# Minibinder substitutions against a Streptomyces C1q domain-containing protein

Target, a C1q domain-containing protein from Streptomyces: MKNAAHGIGMRSRRARLTALASCALALSLGIATPATAAQATTERPTVSSSPDPGTEGCGKDPKRGCKQQVDVGASVFRDQSPQTVPSSTLTRVLFDQALYDTDAMFDPANSTLVVNTPGRYLLTANVSWGNLTVGGNRAHDVFLAVNGGVVAFNEQRAVSSFATQAVTTVIELDEGDVISVELFQNTGNDAISQTVVGNNDDPLAPVLQAELLEPGDPA

Starting minibinder: MSEKERKRERKKEIRKRIKELEEELEEFRNALSNKELAESDDFFQVYKEHIGARFELGGGDPDLL

Modelled complex:
């Protein structure tokens, strides 16, 4: 069997790569110290109120239309057949429906959320894998990306033919930032991103959500 | 050069490197079958460099991968 790597320009990659491969083992921080919970007296809930700028001029009367409009968020999902995730190919999760989208963030043509209100966001993604090939050092990854940069991820070894992975982060975003979910698996066979629904056809996976926690300065 | 402009220049360099790595990954995918790709140490190293660059673009430490 002949290896075809000879024509791919491998020499410069080999020269760059030889010295640094041994640091990959330091990532496991899984020291689960069962730190004893301090047996403190039961604490009461906090009662402090922050100043609420939305209430200072309008009071609590909803008829005046002074409700603070800080409910910016989107939850998008796939309502089609499962998506194939080819081996060794970074693959964007395709979303085609919005459960809600209160700030016109969803771009279905690119399967992205686009930020229109700058601020601090909670981002979440849930993915359910199927048809994973089990064995060896084969892995499957879910990446949350902003403008093509990975801002959070979840990597697992393929120990079952299916797996569910979630990724969550809190991040400051600017107007025009583009959020996506990217997948990778390297088993040598196709896998799928399953379309999973719950009772009453509620979407469970894949899902991408963005929720504004605190508005930032206007751009 | 201001600090803001220095950051912008760095992100442009990373995006340029990402595009170059994407082209290399595509050359591998055009030349090799899925099973060959899954066993190719050279492909996987280019993939790790690619993801590392994307991690750096997102403000992370690419050595964490």
């Amino acid at each position: 069997m002949k290896n075809a790597a000879h024509g791919i320009g491998m020499r410069s990659r080999r020269a760059r790569l030889t010295a640094l491969a041994s640091c990959a083992l330091a990532l496991s921080l899984g020291i689960a110290t069962p730190a004893t919970a301090a047996q403190a007296t039961t604490e009461r809930p906090t009662v402090s109120s922050s100043p609420d700028p939305g209430t200072e001029g309008c009071g609590k009367d909803p008829k005046r239309g002074c409700k603070q409009q800080v409910d910016v968020g989107a939850s998008v999902f796939r309502d089609q057949s499962p998506q194939t995730v080819p081996s060794s190919t970074l693959t964007r999760v395709l979303f085609d429906q919005a459960l809600y989208d209160t700030d016109a963030m969803f771009d279905p043509a690119n399967s992205t959320l686009v930020v229109n209100t700058p601020g601090r966001y909670l981002l979440t993604a849930n993915v359910s894998w199927g048809n994973l090939t089990v064995g060896g050092n084969r892995a499957h990854d879910v990446f949350l990306a902003v403008n093509g940069g990975v801002v959070a991820f979840n990597e697992q070894r393929a120990v079952s033919s299916f797996a569910t992975q979630a990724v969550t982060t809190v991040i400051e975003l600017d107007e025009g930032d583009v959020i996506s979910v990217e997948l990778f698996q390297n088993t040598g066979n196709d896998a799928i991103s399953q379309t999973v629904v719950g009772n009453n056809d509620d979407p469970l996976a894949p899902v991408l959500q963005a929720e504004l926690l605190e508005p930032g300065d206007p751009a | 050069m201001s600090e803001k402009e220095r950051k912008r220049e760095r992100k442009k360099e990373i995006r340029k490197r990402i595009k170059e790595l994407e082209e290399e990954l595509e050359e591998f995918r055009n030349a090799l079958s899925n099973k060959e790709l899954a066993e190719s140490d050279d492909f996987f190293q280019v993939y790790k460099e690619h993801i590392g660059a994307r991690f750096e673009l997102g403000g992370g430490d690419p050595d964490l991968l």

All structures and changes in binding below are predicted, not measured.

## R to L at position 29

Mutant: R to L at position 29; predicted classification: affinity-reducing. In helix 1, R29 only grazes target loop residues S88 and T89, yet the leucine mutant cannot be placed reliably. So faint a contact hardly explains the loss. The starting design remains the incumbent, the best so far.

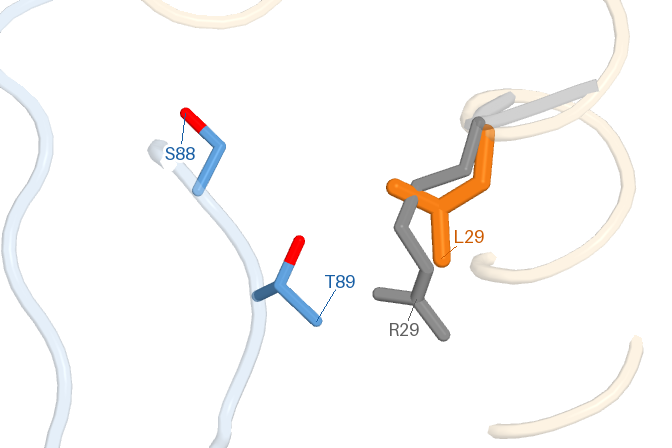
R to L at position 29, overlaid on the incumbent's pose, with the old side chain gray, the new orange, and target S88 and T89 blue. In every panel, a dashed line is a polar contact in that particular model; only those that persist from model to model count as bonds in the text.

## R to H at position 54, F to Y at position 55

Note: this pair is expected to weaken the complex greatly. In helix 3, R54 hydrogen-bonds to the backbone of target G148 and V150, while F55 rests on V150. The mutant has no dependable pose, and either substitution could be responsible.

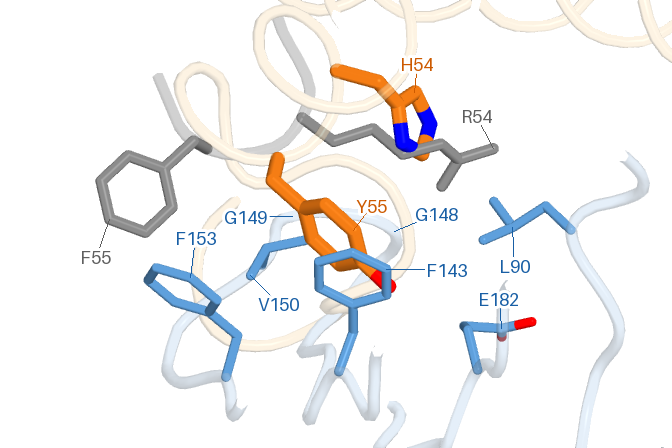
Substituted H54 and Y55, overlaid near target G148, V150 and F153.

## F to L at position 28, L to F at position 37

Of the incumbent and this mutant, the better predicted binder is the incumbent, by far. F28 in helix 1 lies against target R13, and L37 in helix 2 against target S88. No convincing pose survives, and the two effects cannot be separated.

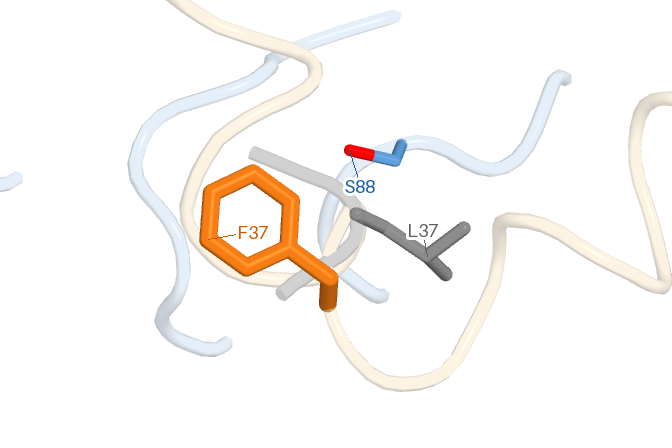
L to F at position 37, overlaid near target S88.

## G to A at position 58

Swap in alanine and the design ends up a stronger predicted binder, becoming the incumbent. G58 only skims target strand residues G149, V150 and V151; A58 settles against G149. As the pose adjusts, binder F44 meets target N186, binder Y47 meets target L90, and binder R54 forms a salt bridge with target E182. The methyl group may both fill a small gap and steady helix 3.

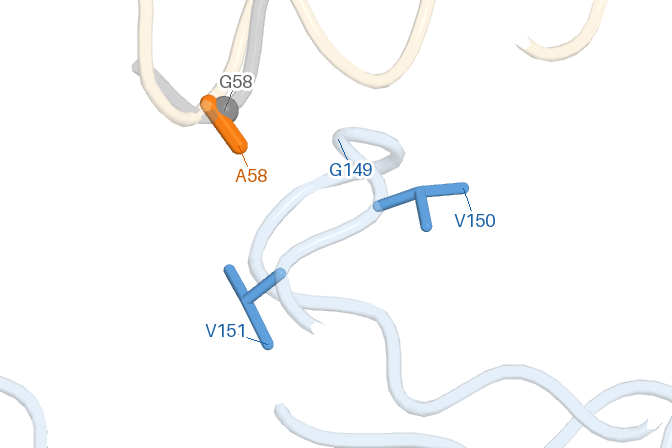
G to A at position 58, beside target G149, V150 and V151.

## D to Y at position 41

The complex bearing this substitution is likely far looser than the incumbent's. D41 in helix 3 has no lasting target partner, so contacts do not explain why the mutant lacks a reliable pose.

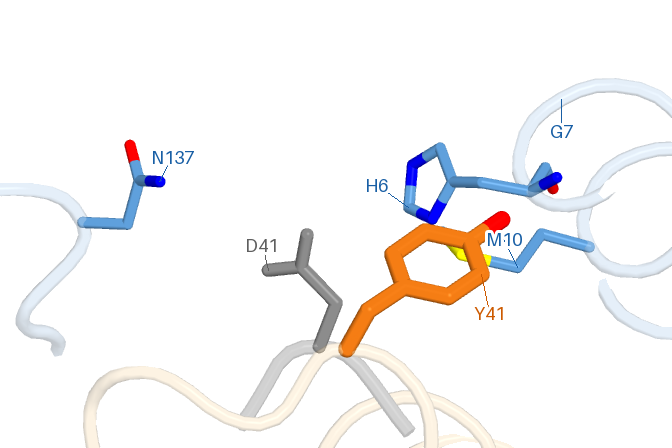
D to Y at position 41, overlaid near target H6, G7, M10 and N137.

## R to V at position 54

Mutant: R to V at position 54; predicted classification: strongly affinity-reducing. R54 hydrogen-bonds to the backbone of target G148 and V150, leans on V150 and pairs with E182. Short, uncharged valine cannot supply arginine's polar side-chain contacts, which may be why no clear pose emerges.

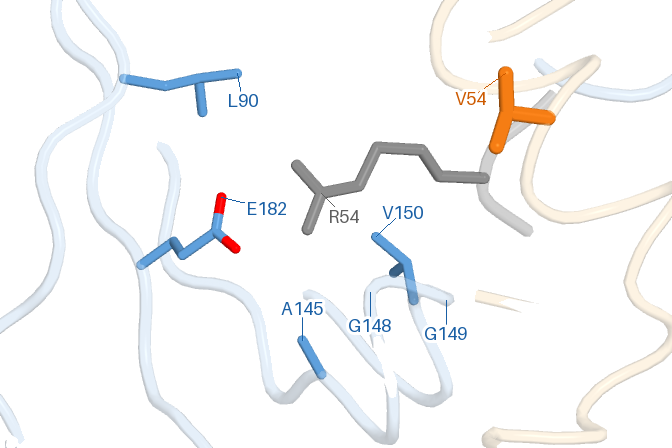
R to V at position 54, overlaid near target G148, V150 and E182.

## N to S at position 34, K to R at position 48

Note: this pair is expected to leave binding about unchanged, so the incumbent stays. In helix 2, S34 keeps asparagine's contact with target G188 but not S87. In helix 3, K48's salt bridge to target E155 gives way to R48 brushing target L20. Neither lost contact appears essential.

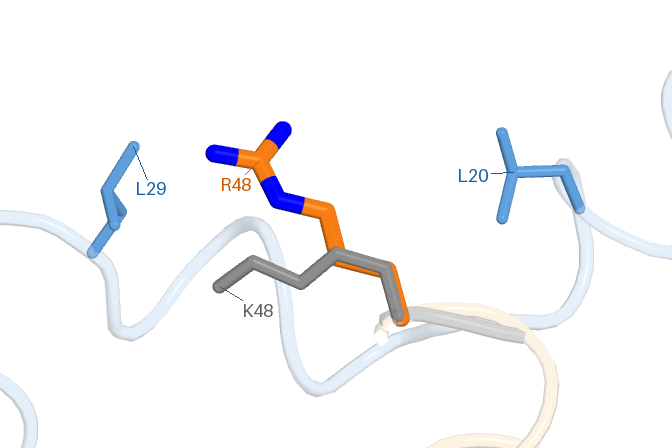
K to R at position 48, with target L20 and L29.

## R to M at position 54

Between the incumbent and the methionine mutant, predicted binding heavily favors the incumbent. Methionine is long and flexible but has no charge to offer target E182, and the mutant finds no trustworthy pose. Length alone seems insufficient here.

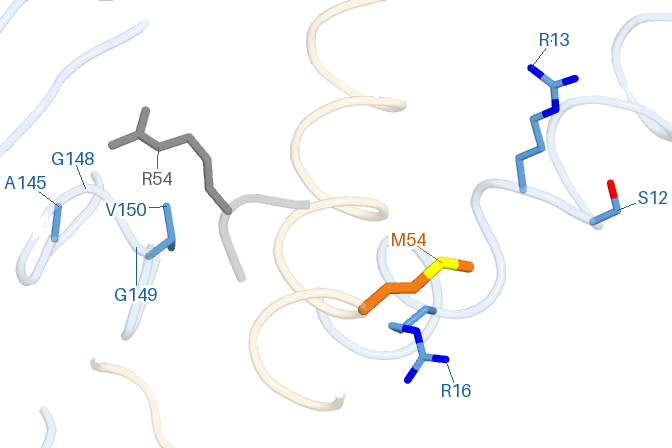
R to M at position 54, overlaid near target G148, G149 and V150.

## I to W at position 51

Swap in tryptophan and the design ends up a weaker predicted binder. I51 in helix 3 sits against target L90 and F143; W51 keeps F143 but trades L90 for F153 and E155. Binder Y47 also loses target L90, and binder A38 loses target R138. The bulky ring probably pushes the helix out of its better seat.

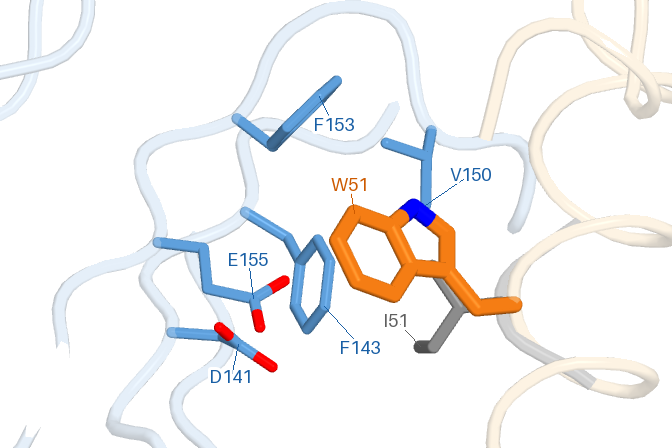
I to W at position 51, with target F143, F153 and E155.

## D to L at position 41, E to D at position 56

The complex bearing both substitutions is likely much looser than the incumbent's. Neither original helix 3 residue holds a target contact, and the mutant's placement is uncertain. Both mutants replacing D41 fare badly, hinting at an indirect role, though this pair does not isolate it.

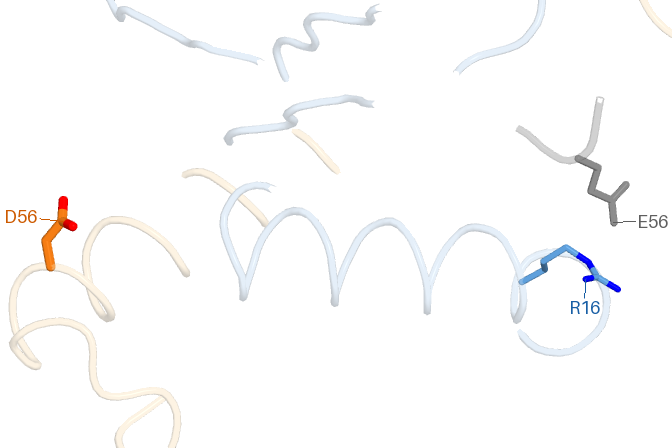
E to D at position 56, overlaid near target R16.

## F to Y at position 44

Mutant: F to Y at position 44; predicted classification: affinity-enhancing. In helix 3, F44 rests on target N186, whereas Y44 hydrogen-bonds to target E155. Adding a hydroxyl suited to that carboxylate plausibly outweighs the contacts lost between binder A38 and target R138, and binder F43 and target F184. Y44 is carried forward.

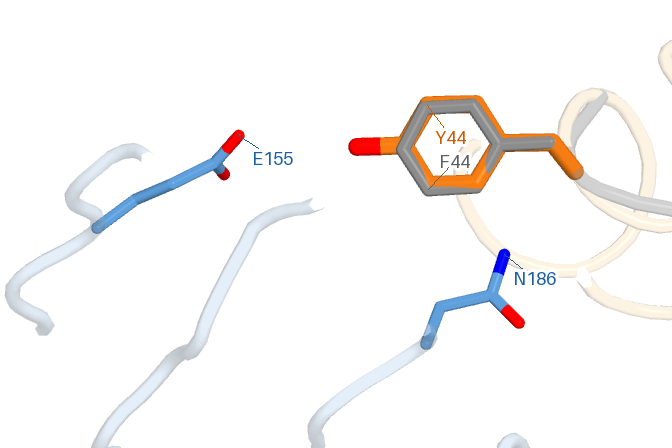
F to Y at position 44, with target E155 and N186.

## F to I at position 55, L to F at position 65

Note: this pair is expected to strengthen the complex, and it joins the incumbent. F55 by now only grazes target V150, while I55 nestles against V150 and F153. At the binder's tail, L65 has no stable partner, while F65 covers target D141, F143, F153 and E155.

Binder R29 gains a hydrogen bond to the target S88 backbone and binder I51 meets target L90, although binder K48 loses its salt bridge. Better coverage of the target's hydrophobic strand residues may explain the gain, but neither substitution earns sole credit.

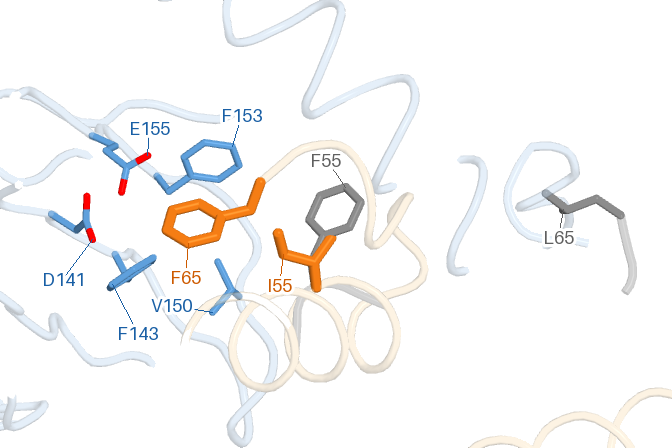
Substituted I55 and F65, with target D141, F143, V150, F153 and E155.

## K to R at position 7

Of the incumbent and this mutant, neither is predicted to bind better, so K7 stays. Both side chains are positive and neither engages the target from this part of helix 1. Binder R29 loses its bond to target S88 at no evident cost.

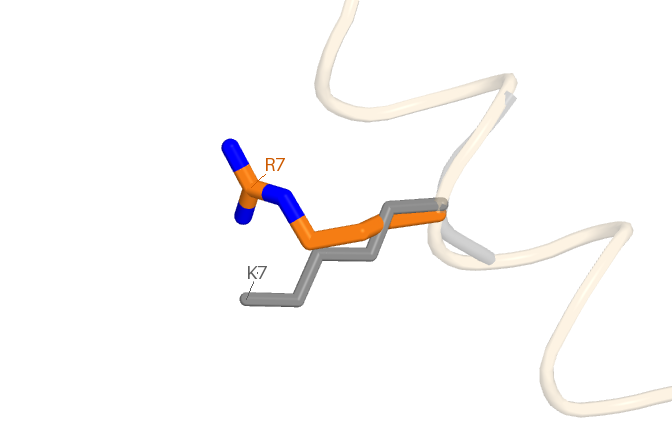
K to R at position 7, with no target residue close enough to draw.

## R to W at position 54

Swap in tryptophan and predicted binding ends up far weaker. W54 lies against target G148 and V150 and keeps the backbone bond to V150, but forfeits the G148 hydrogen bond and E182 salt bridge. Binder Y44 and Y47 also lose packing. As with valine and methionine, nonpolar surface seems a poor substitute for arginine's charged tip.

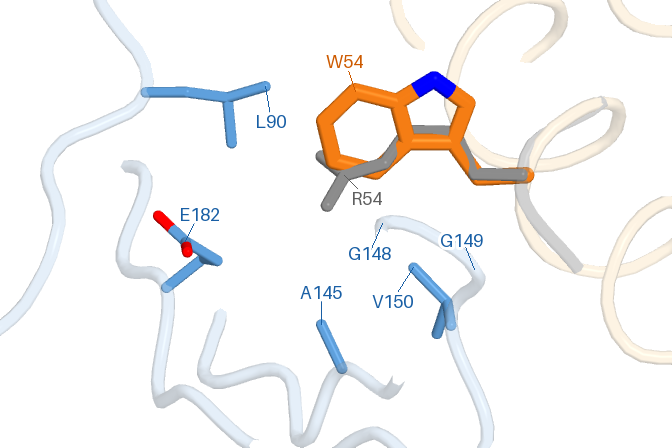
R to W at position 54, with target G148, V150 and E182.

## F to D at position 65

The complex bearing D65 is likely looser than the incumbent's. Aspartate holds none of the ring's contacts, and binder I51 leaves target L90, although binder K48 regains its salt bridge. A negative side chain probably suits neither the target's aromatic F143 and F153 nor its acidic D141 and E155.

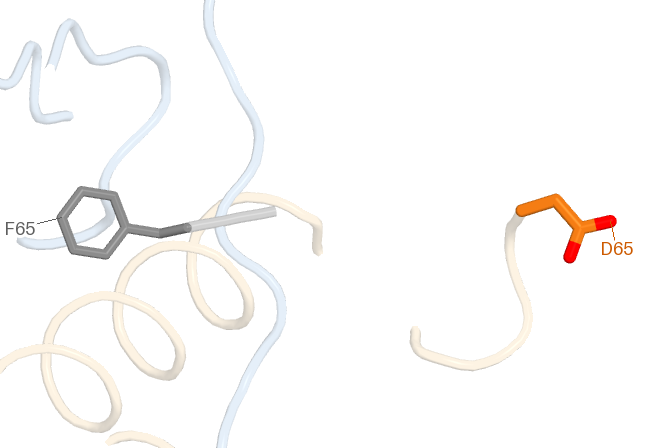
F to D at position 65, with no target residue in drawing range.

## I to Y at position 55

Mutant: I to Y at position 55; predicted classification: strongly affinity-reducing. Isoleucine's packing against target V150 and F153 dwindles to a brush with V150, and binder F65 leaves target D141, F143 and E155. New contacts from binder K48 and A58 do not compensate. Tyrosine may be too large here, consistent with the earlier pair containing Y55.

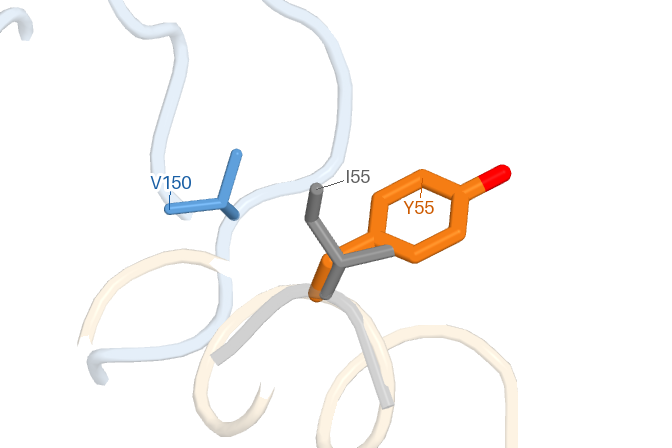
I to Y at position 55, beside target V150.

## K to L at position 35

Note: this substitution is expected to weaken the complex greatly. K35 in helix 2 scarcely reaches target G188, and the mutant has no well-defined pose. The contacts leave this large effect unexplained.

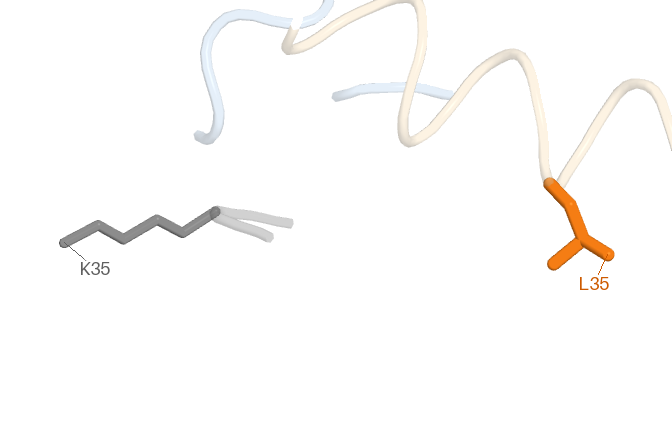
K to L at position 35, overlaid on the incumbent's pose, with no target residue near enough to show.

## G to W at position 59

Of the incumbent and this mutant, the better predicted binder is the incumbent. G59, in the loop after helix 3, makes no persistent contact; W59 reaches target V151. Binder A58 also meets V151, and binder E39 and K48 gain salt bridges to target R138 and E155, respectively. However, binder I51 loses target L90, and binder F65 loses target D141 and F143. Glycine's flexibility may help the tail reach its site.

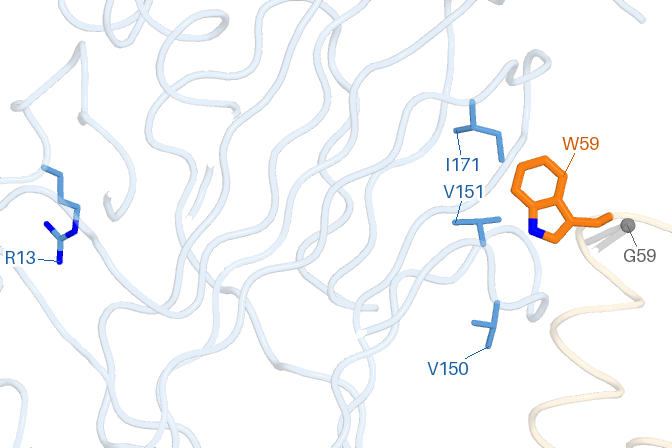
G to W at position 59, with target V150 and V151.

## The final incumbent

The best design carries G to A at position 58, F to Y at position 44, F to I at position 55 and L to F at position 65. It is predicted to bind far better than the start, through a confidently modelled interface.

Final sequence: MSEKERKRERKKEIRKRIKELEEELEEFRNALSNKELAESDDFYQVYKEHIGARIELAGGDPDLF

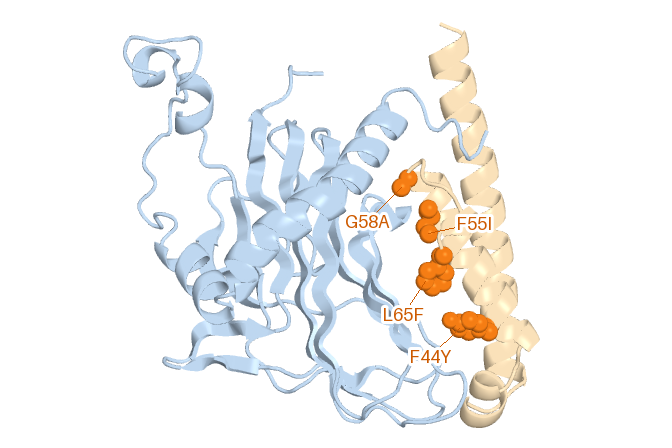
The whole complex, target pale blue and binder pale orange, with substituted side chains as orange spheres.

## What the target wants

The predictions favor helix 3 lying against the target's strands. Position 54 wants arginine, which links the target's G148 backbone and E182. Tyrosines at 44 and 47 combine packing with hydrogen bonds to target E155 and D141, respectively. Medium-sized hydrophobic I51 and I55 cover target L90, F143, V150 and F153, small A58 fits against target G149, and an aromatic residue at 65 extends the coverage. Binder N34, L37 and F43 meet the target's loop at S87 and S88.

The predictions disfavor replacing R54, putting bulky rings at 51, 55 or 59, and placing an acid at 65. They also favor keeping binder R29, K35 and D41, for unclear reasons. Extra salt bridges do not appear to repay lost packing at I51 and F65.